Q: The target is the proteolytic subunit of the ATP-dependent Clp protease from Eubacteriales: MLLAQRKIFLTDTITTQSANLILQQLLYLESEDNREPIQLIINSPGGAVDAGLMLYDQIKGMETPIKMYCTELAASMAAIILASGKPGNRFILEHSKVMIHEPLISPSDGGVCGSATSIQKTAQSIMETKNILTKLLAKDTGRSVKEIEQAIVYDNLMNAKEAVDFGICDIIVNRI

The starting design is a 74-residue minibinder: ERDRYASPFAREYYGPGRNFVPATRFLRLVAEFLEENAPEIASLSDEEIRDRYVRFLRANGVPPGRNFRFIIWA

A model of the two together, with the target as the first chain:
């Protein structure tokens, strides 16, 4: 079993369900051994921001070493999770891609009738979320907030070299 | 639909049938709506405000869900 080898796969759209499974595996492996590295293998287009931020927080708070590996794609929230690894421990396979962009807003199927106050509070929440993600990328890439704001204006697709140069990851490798 | 935006990435990876708009453009539209309707907003019911907002968003290429709820994706 690859989990017994301390390998965790983030290979899906980030949802509350998929992120909670990753969280459970992180907690389990840390309880088994908090000194041997975990390998977090990322091939994900991103997804729900709050679910991804929960993983981000756990990764930043863990004492157990984590080696991050981008395989094929780390996009949007998944790129933010890749960058959350410790400098020197963020790897990318040679032909993988990284994509960053500002958060996207999409329709929801359900909800409650809104008021003028509700519209304003929703906009404030969206603005706060964008600012949080921008600051996290700035911190983890070593770039200014303004530089990140400019880089995420539109879908910004990077090859492995560009991703390393930008500071999302550190080392191009040819295997996990 | 003067400011319609589609992310080719979002369509490819999150699926067709969702309209995604960048947060910055959405925030600008909300600010425009609130500014345009500020003189009347205190006298309108919540349902009237919602109906105006939905029409405004659709006219600008950002069709909301039935109750103008949105999900933030990254």
């Amino acid at each position: 079993m690859l989990l017994a080898q301390r390998k965790i796969f983030l290979t899906d759209t980030i949802t509350t369900q998929s992120a909670n499974l990753i969280l459970q595996q992180l907690l389990y492996l840390e309880s088994e051994d908090n000194r041997e590295p975990i390998q977090l293998i990322i091939n994900s287009p991103g997804g729900a921001v709050d679910a991804g931020l929960m993983l981000y927080d756990q990764i930043k708070g863990m004492e157990t070493p984590i080696k991050m590996y981008c395989t094929e794609l780390a996009a949007s929230m998944a790129a933010i999770i890749l960058a959350s690894g410790k400098p020197g421990n963020r790897f990318i396979l040679e032909h993988s891609k990284v994509m960053i962009h500002e958060p996207l807003i999409s329709p929801s199927d359900g909800g409650v009738c809104g008021s003028a106050t509700s519209i304003q509070k929703t906009a404030q929440s969206i603005m706060e979320t964008k600012n949080i993600l921008t600051k996290l990328l700035a911190k983890d890439t070593g770039r200014s907030v303004k530089e990140i704001e400019q880089a995420i204006v539109y879908d910004n697709l990077m090859n492995a070299k560009e991703a390393v140069d930008f500071g999302i990851c550190d080392i191009i490798v040819n295997r996990i | 639909e003067r400011d319609r935006y589609a992310s080719p990435f979002a369509r490819e990876y999150y699926g067709p049938g969702r309209n995604f708009v960048p947060a910055t453009r959405f925030l600008r539209l909300v600010a425009e709506f609130l500014e345009e309707n500020a003189p009347e907003i205190a006298s309108l019911s919540d349902e009237e405000i919602r109906d105006r907002y939905v029409r405004f968003l659709r006219a600008n290429g950002v069709p909301p869900g039935r109750n103008f709820r949105f999900i933030i994706w990254a």

How does it sit?

A: The structures and effects on binding described here are all computed, not measured. The binder's C-terminal strand pairs with target L104, S106 and S108. Its first helix covers target P45 and L73, its second runs from target E102 along I126, A123 and I119, and its third reaches target S115 and A116. Each round mutates the parent sequence, the best design so far.

Q: Round 1 changes the binder's F to Y at position 9, L to F at 27, F to I at 33 and A to G at 74. What happens?

A: F9 rests on target P45, L73, A75 and M99, L27 on A123, I126 and M127, and F33 grazes I119. A74's backbone hydrogen-bonds to target G47, S76 and M77. Computed binding goes down sharply, leaving no reliable pose to show which mutation is responsible.

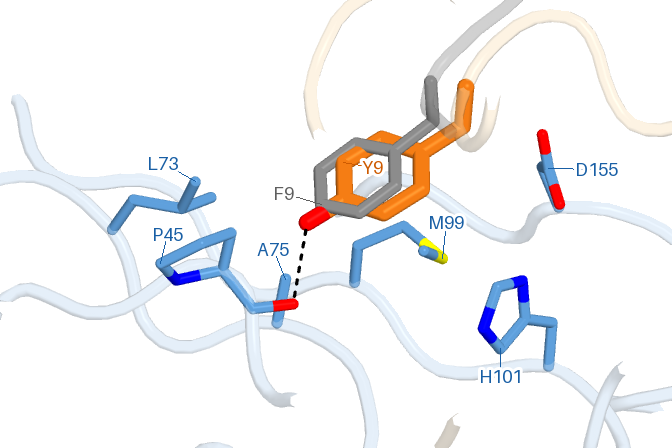
F to Y at position 9 near target P45, L73 and M99, with the old side chain gray, the new orange and target residues blue. Each close-up shows one of several predicted models, with close polar atoms joined by dashes; the text counts only contacts that most of the models share.

Q: What about round 2, F to K at position 33 and I to T at 71?

A: F33 only brushes target I119, while I71 pairs with target S106 and touches S108. The variant ranks far worse and cannot be placed confidently. Both mutations remove hydrophobic bulk, which may support the binder's fold.

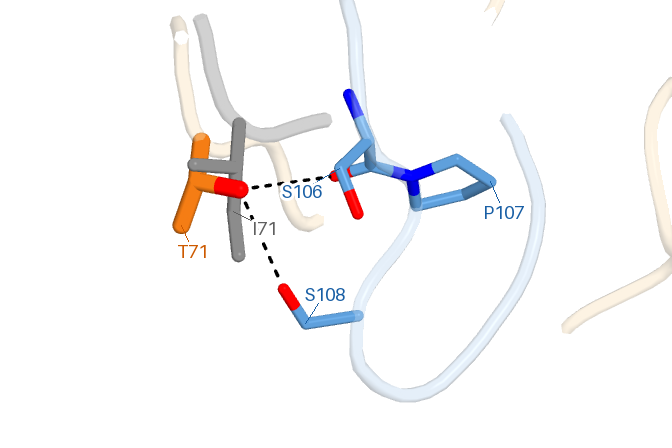
I to T at position 71, beside target S106, P107 and S108.

Q: And round 3: Y to M at position 5, D to L at 46, I to N at 49 and R to W at 69?

A: Y5 has no steady partner, D46 touches target S115, and I49 touches A116. R69 pairs with target S108 and lies against G110 and G111. The calculation strongly disfavors this set, and the pose is too uncertain to explain why.

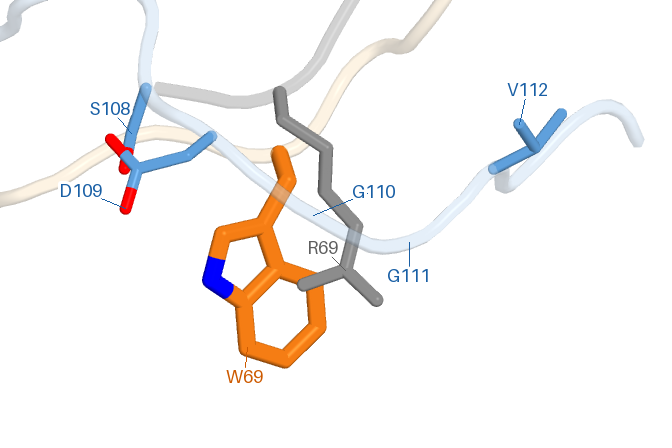
R to W at position 69, with target S108 through V112.

Q: Round 4 takes P to N at position 22 and I to F at 49. How does it fare?

A: P22 sits against target E102, and I49 against A116. The pair is predicted to diminish binding. N22 adds a hydrogen bond to target V153's backbone and F49 adds target S115 and I119, while binder Y14 leaves target G46. These mostly added contacts do not explain the decline.

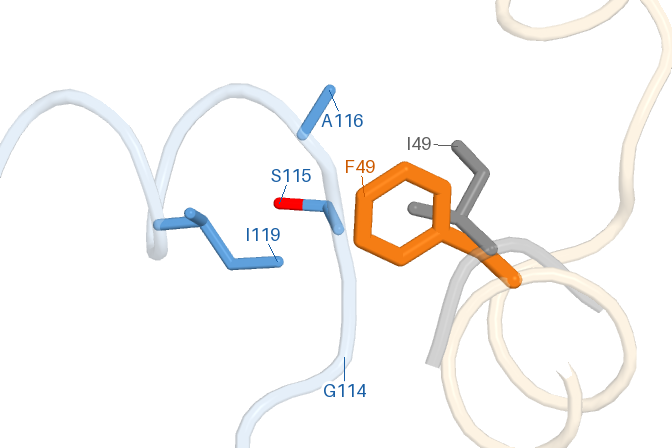
I to F at position 49, near target S115, A116 and I119.

Q: What of round 5, F to I at position 20 and T to K at 24?

A: F20 covers target L104 and S106, and T24 hydrogen-bonds to target E102 through backbone and side chain. This underperforms in silico. I20 keeps only L104, and K24 trades the hydrogen bonds for a salt bridge with E102, which may not repay the lost close fit.

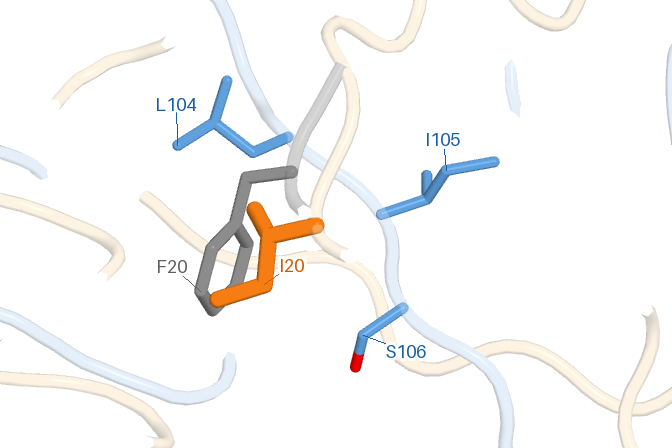
F to I at position 20, beside target L104, I105 and S106.

Q: Round 6 has T to I at position 24 and R to Y at 69. The result?

A: T24 bonds to target E102, and R69 to target S108's backbone. Computed binding drops steeply, with no dependable pose. Isoleucine lacks the hydroxyl that E102 accepts a hydrogen bond from, which may contribute.

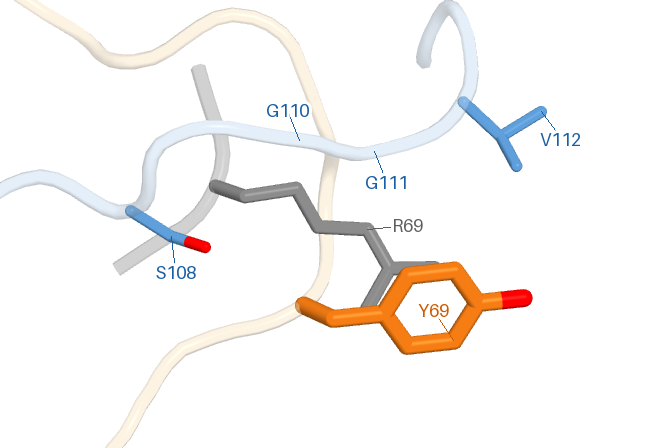
R to Y at position 69, overlaid on the parent's pose near target S108, G110 and G111.

Q: And round 7, D to E at position 46 and A to R at 74?

A: D46 meets target S115, and A74 nestles among target G47, S76 and M77. The variant ranks far worse, and its placement is uncertain. A long, charged arginine probably fits poorly in alanine's niche.

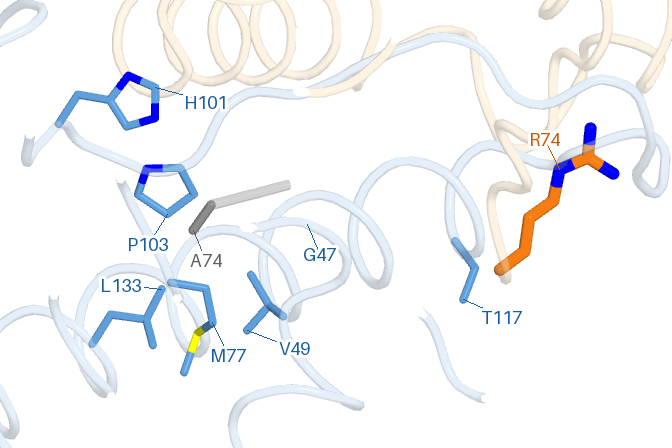
A to R at position 74, overlaid on the parent's pose near target G47, M77 and H101.

Q: Round 8 combines Y to M at position 5, N to Y at 19, A to I at 23 and L to F at 27. What follows?

A: Y5 lacks a steady contact, and N19 skims target I105 through P107. A23 bonds to target E102 and P103 and touches I105; L27 meets target A123, I126 and M127. The calculation disfavors the combination. I23 additionally reaches target I126, M127 and K130, while F27 swaps I126 for Q124. Enlarging both neighbors may crowd that target helix.

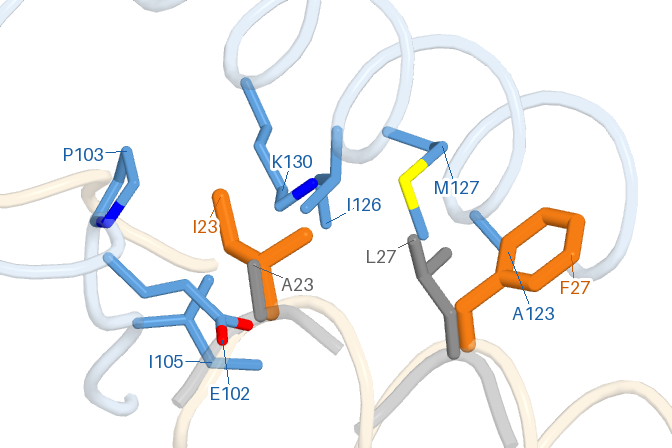
A to I at position 23 and L to F at 27, near target P103, I126 and M127.

Q: How about round 9, T to S at position 24 and W to I at 73?

A: T24 bonds to target E102, while W73 lies on target T13 and G47 and pairs with L104. Computed binding is about unchanged. S24 and I73 preserve those hydrogen bonds, which may matter more than the large ring.

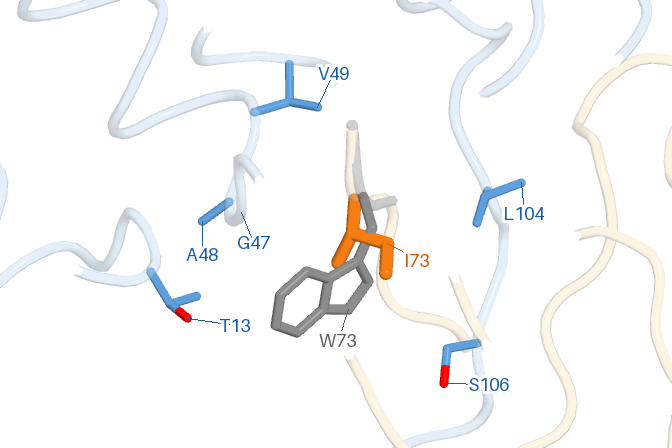
W to I at position 73, near target T13, G47 and L104.

Q: And round 10, A to V at position 23 and P to G at 63?

A: A23 rests on target P103 and I105, and P63 grazes P107. The variant ranks about level, so the parent sequence stays. V23 gains target I126 and K130 but loses its backbone bond to E102, possibly an even trade.

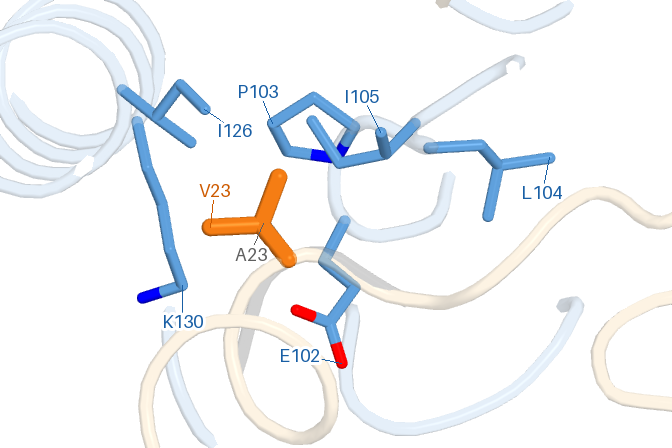
A to V at position 23, among target P103, I126 and K130.

Q: Round 11 pairs Y to H at position 13 with A to V at 23. What happens?

A: Y13 touches target P45 and L73, and A23 engages target E102, P103 and I105. Computed binding goes up, and both mutations enter the parent sequence. H13 keeps P45, while V23 gains I126 and K130, this time retaining the E102 bond. Fuller packing may help, but valine brought no net gain in round 10, so it cannot take sole credit.

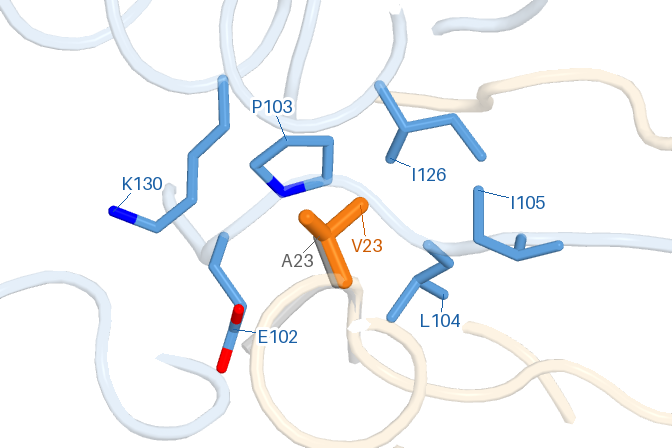
A to V at position 23, with target E102, P103, I126 and K130.

Q: What about round 12, A to V at position 6 and P to V at 64?

A: A6 has no stable contact, and P64 just brushes target P107. The pair outperforms in silico and is carried forward. V64 settles against P107. V6 still has no steady partner, but binder Y5 now touches target Y154 and hydrogen-bonds to D155. Either region could account for the gain.

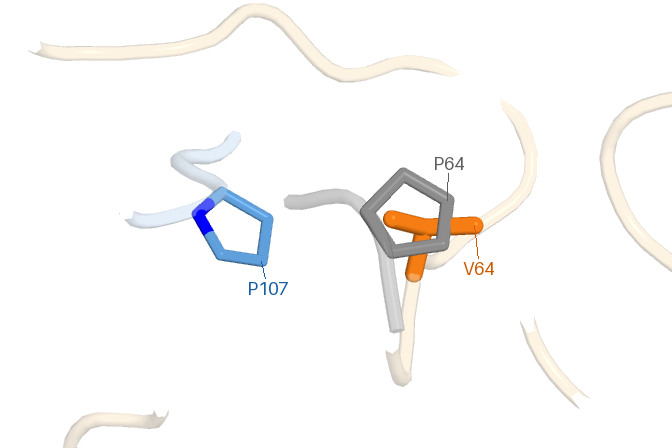
P to V at position 64, beside target P107.

Q: And round 13, A to F at position 10 and V to F at 64?

A: A10 lightly touches target L104, and V64 leans on P107. These are predicted to diminish binding greatly. F10 meets L104, F64 shifts to target V112, and binder R50, Y53 and F68 all lose target C113. The added bulk may displace that target loop.

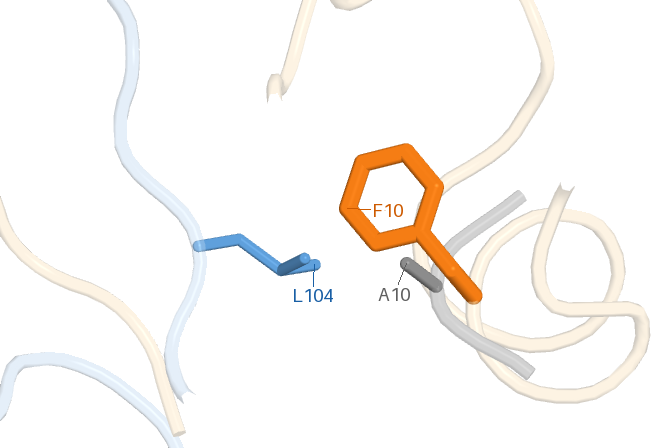
A to F at position 10, beside target L104.

Q: Round 14 brings Y to N at position 5, H to V at 13, F to K at 68 and A to F at 74. How does it rank?

A: Y5 engages target Y154 and D155, H13 touches P45, F68 touches C113, and A74 rests against M77 and P103. It ranks far worse. V13 keeps its contact, but N5 and K68 lose theirs. F74 reaches target I80, H101 and L133 yet gives up the S76 hydrogen bond. Lost contacts, crowding or both may be responsible.

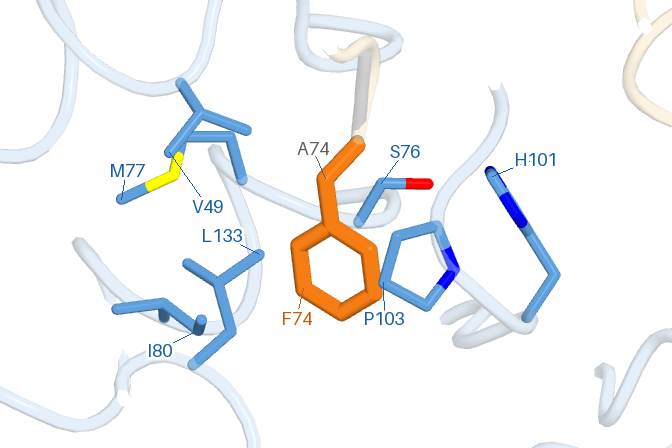
A to F at position 74, among target M77, I80, H101 and L133.

Q: What of round 15: Y to F at position 5, S to V at 7, T to S at 24 and I to V at 72?

A: Y5 and S7 hydrogen-bond to target D155, and T24 to E102. I72 lies against target V49, I126 and T129. The calculation favors this set, which becomes the parent sequence. F5 and V7 give up the D155 bonds, but binder V6 now bonds there through its backbone and meets target H101 and L104. S24 keeps E102, and V72 keeps V49 and T129. The first helix may seat better, though no mutation is isolated.

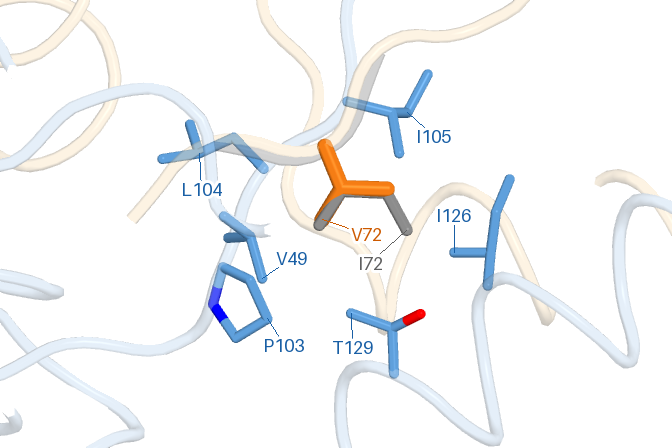
I to V at position 72, near target V49, I126 and T129.

Q: And round 16, V to W at position 21, R to K at 50, R to E at 69 and A to P at 74?

A: V21 pairs with target I105, R69 with S108, and A74 with G47 and M77, while R50 touches C113 and G114. Computed binding goes far down, and no trustworthy pose emerges. Proline lacks a backbone NH, so it may disrupt the terminal hydrogen bonding.

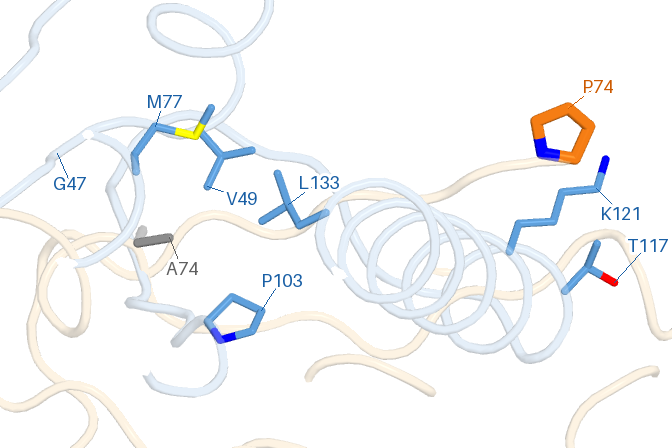
A to P at position 74, overlaid on the parent's pose near target G47, M77 and P103.

Q: Round 17 makes Y to T at position 14 and P to I at 22. The outcome?

A: Y14 spans target P45 through G47, hydrogen-bonding to P45 and S76, and P22 touches target E102 and L104. The variant underperforms badly in silico, without a settled pose. Threonine is probably too short to replace tyrosine, and losing proline may loosen the binder's loop.

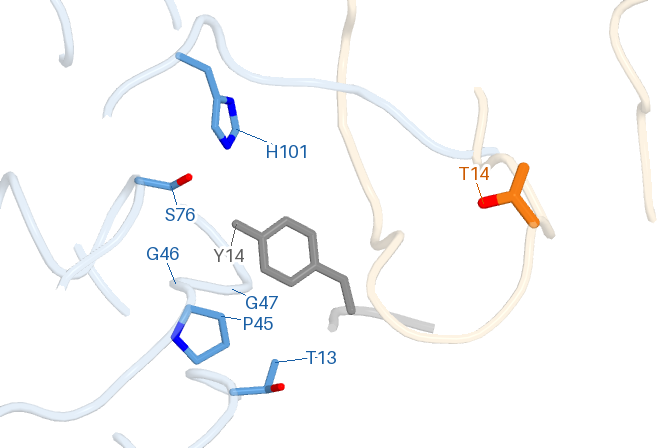
Y to T at position 14, overlaid on the parent's pose near target P45, G47 and S76.

Q: How about round 18, R to K at position 18 and W to Y at 73?

A: R18 skims target S106. W73 covers target G47 and A48, pairs with L104 and hydrogen-bonds to S106. Computed binding hardly moves, and the parent sequence stays. Y73 loses the S106 bond but still touches that residue and keeps the rest, so a smaller ring seems sufficient.

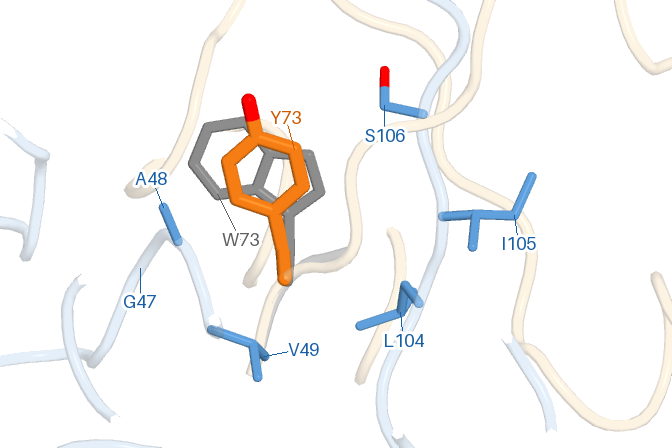
W to Y at position 73, near target G47, A48 and S106.

Q: Which design is best overall?

A: The one from round 15, which includes the mutations of rounds 11 and 12 and ranks far better than the start: ERDRFVVPFAREHYGPGRNFVPVSRFLRLVAEFLEENAPEIASLSDEEIRDRYVRFLRANGVPVGRNFRFIVWA

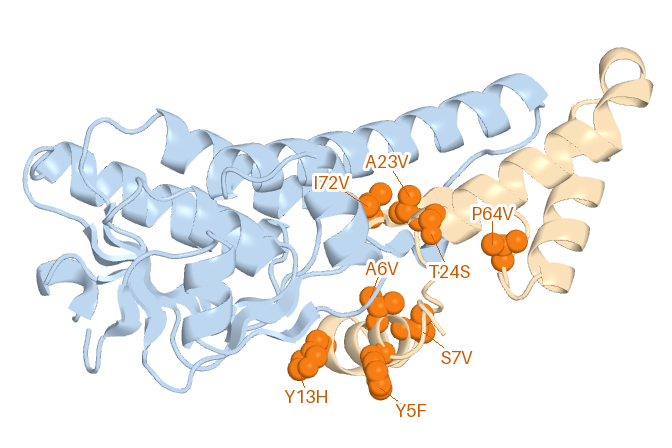
The final complex, with the target pale blue, the binder pale orange and side chains that differ from the start as orange spheres.

Q: What does this target want from a binder?

A: The predictions favor a strand at binder positions 69 to 73 that pairs with target S108, S106, V49 and L104, then ends in a small alanine against M77. They favor keeping aromatic F9 and Y14 around target P45, F20 over L104, and a small hydroxyl side chain at position 24 for target E102. Hydrophobic V23, F26, L27 and V30 cover the target helix from A123 to K130, while compact valines at 6 and 64 meet target L104 and P107. Position 73 appears to tolerate other hydrophobic side chains.

The calculation disfavors every variant that replaces binder A74 or R69, removes the hydroxyl at 24, shortens Y14, or puts phenylalanine at 10, 27, 49 or 64. Those mutations always come with others, so each warning is an inference. Overall, the predictions favor preserved hydrogen bonds and modest hydrophobic adjustments over added bulk.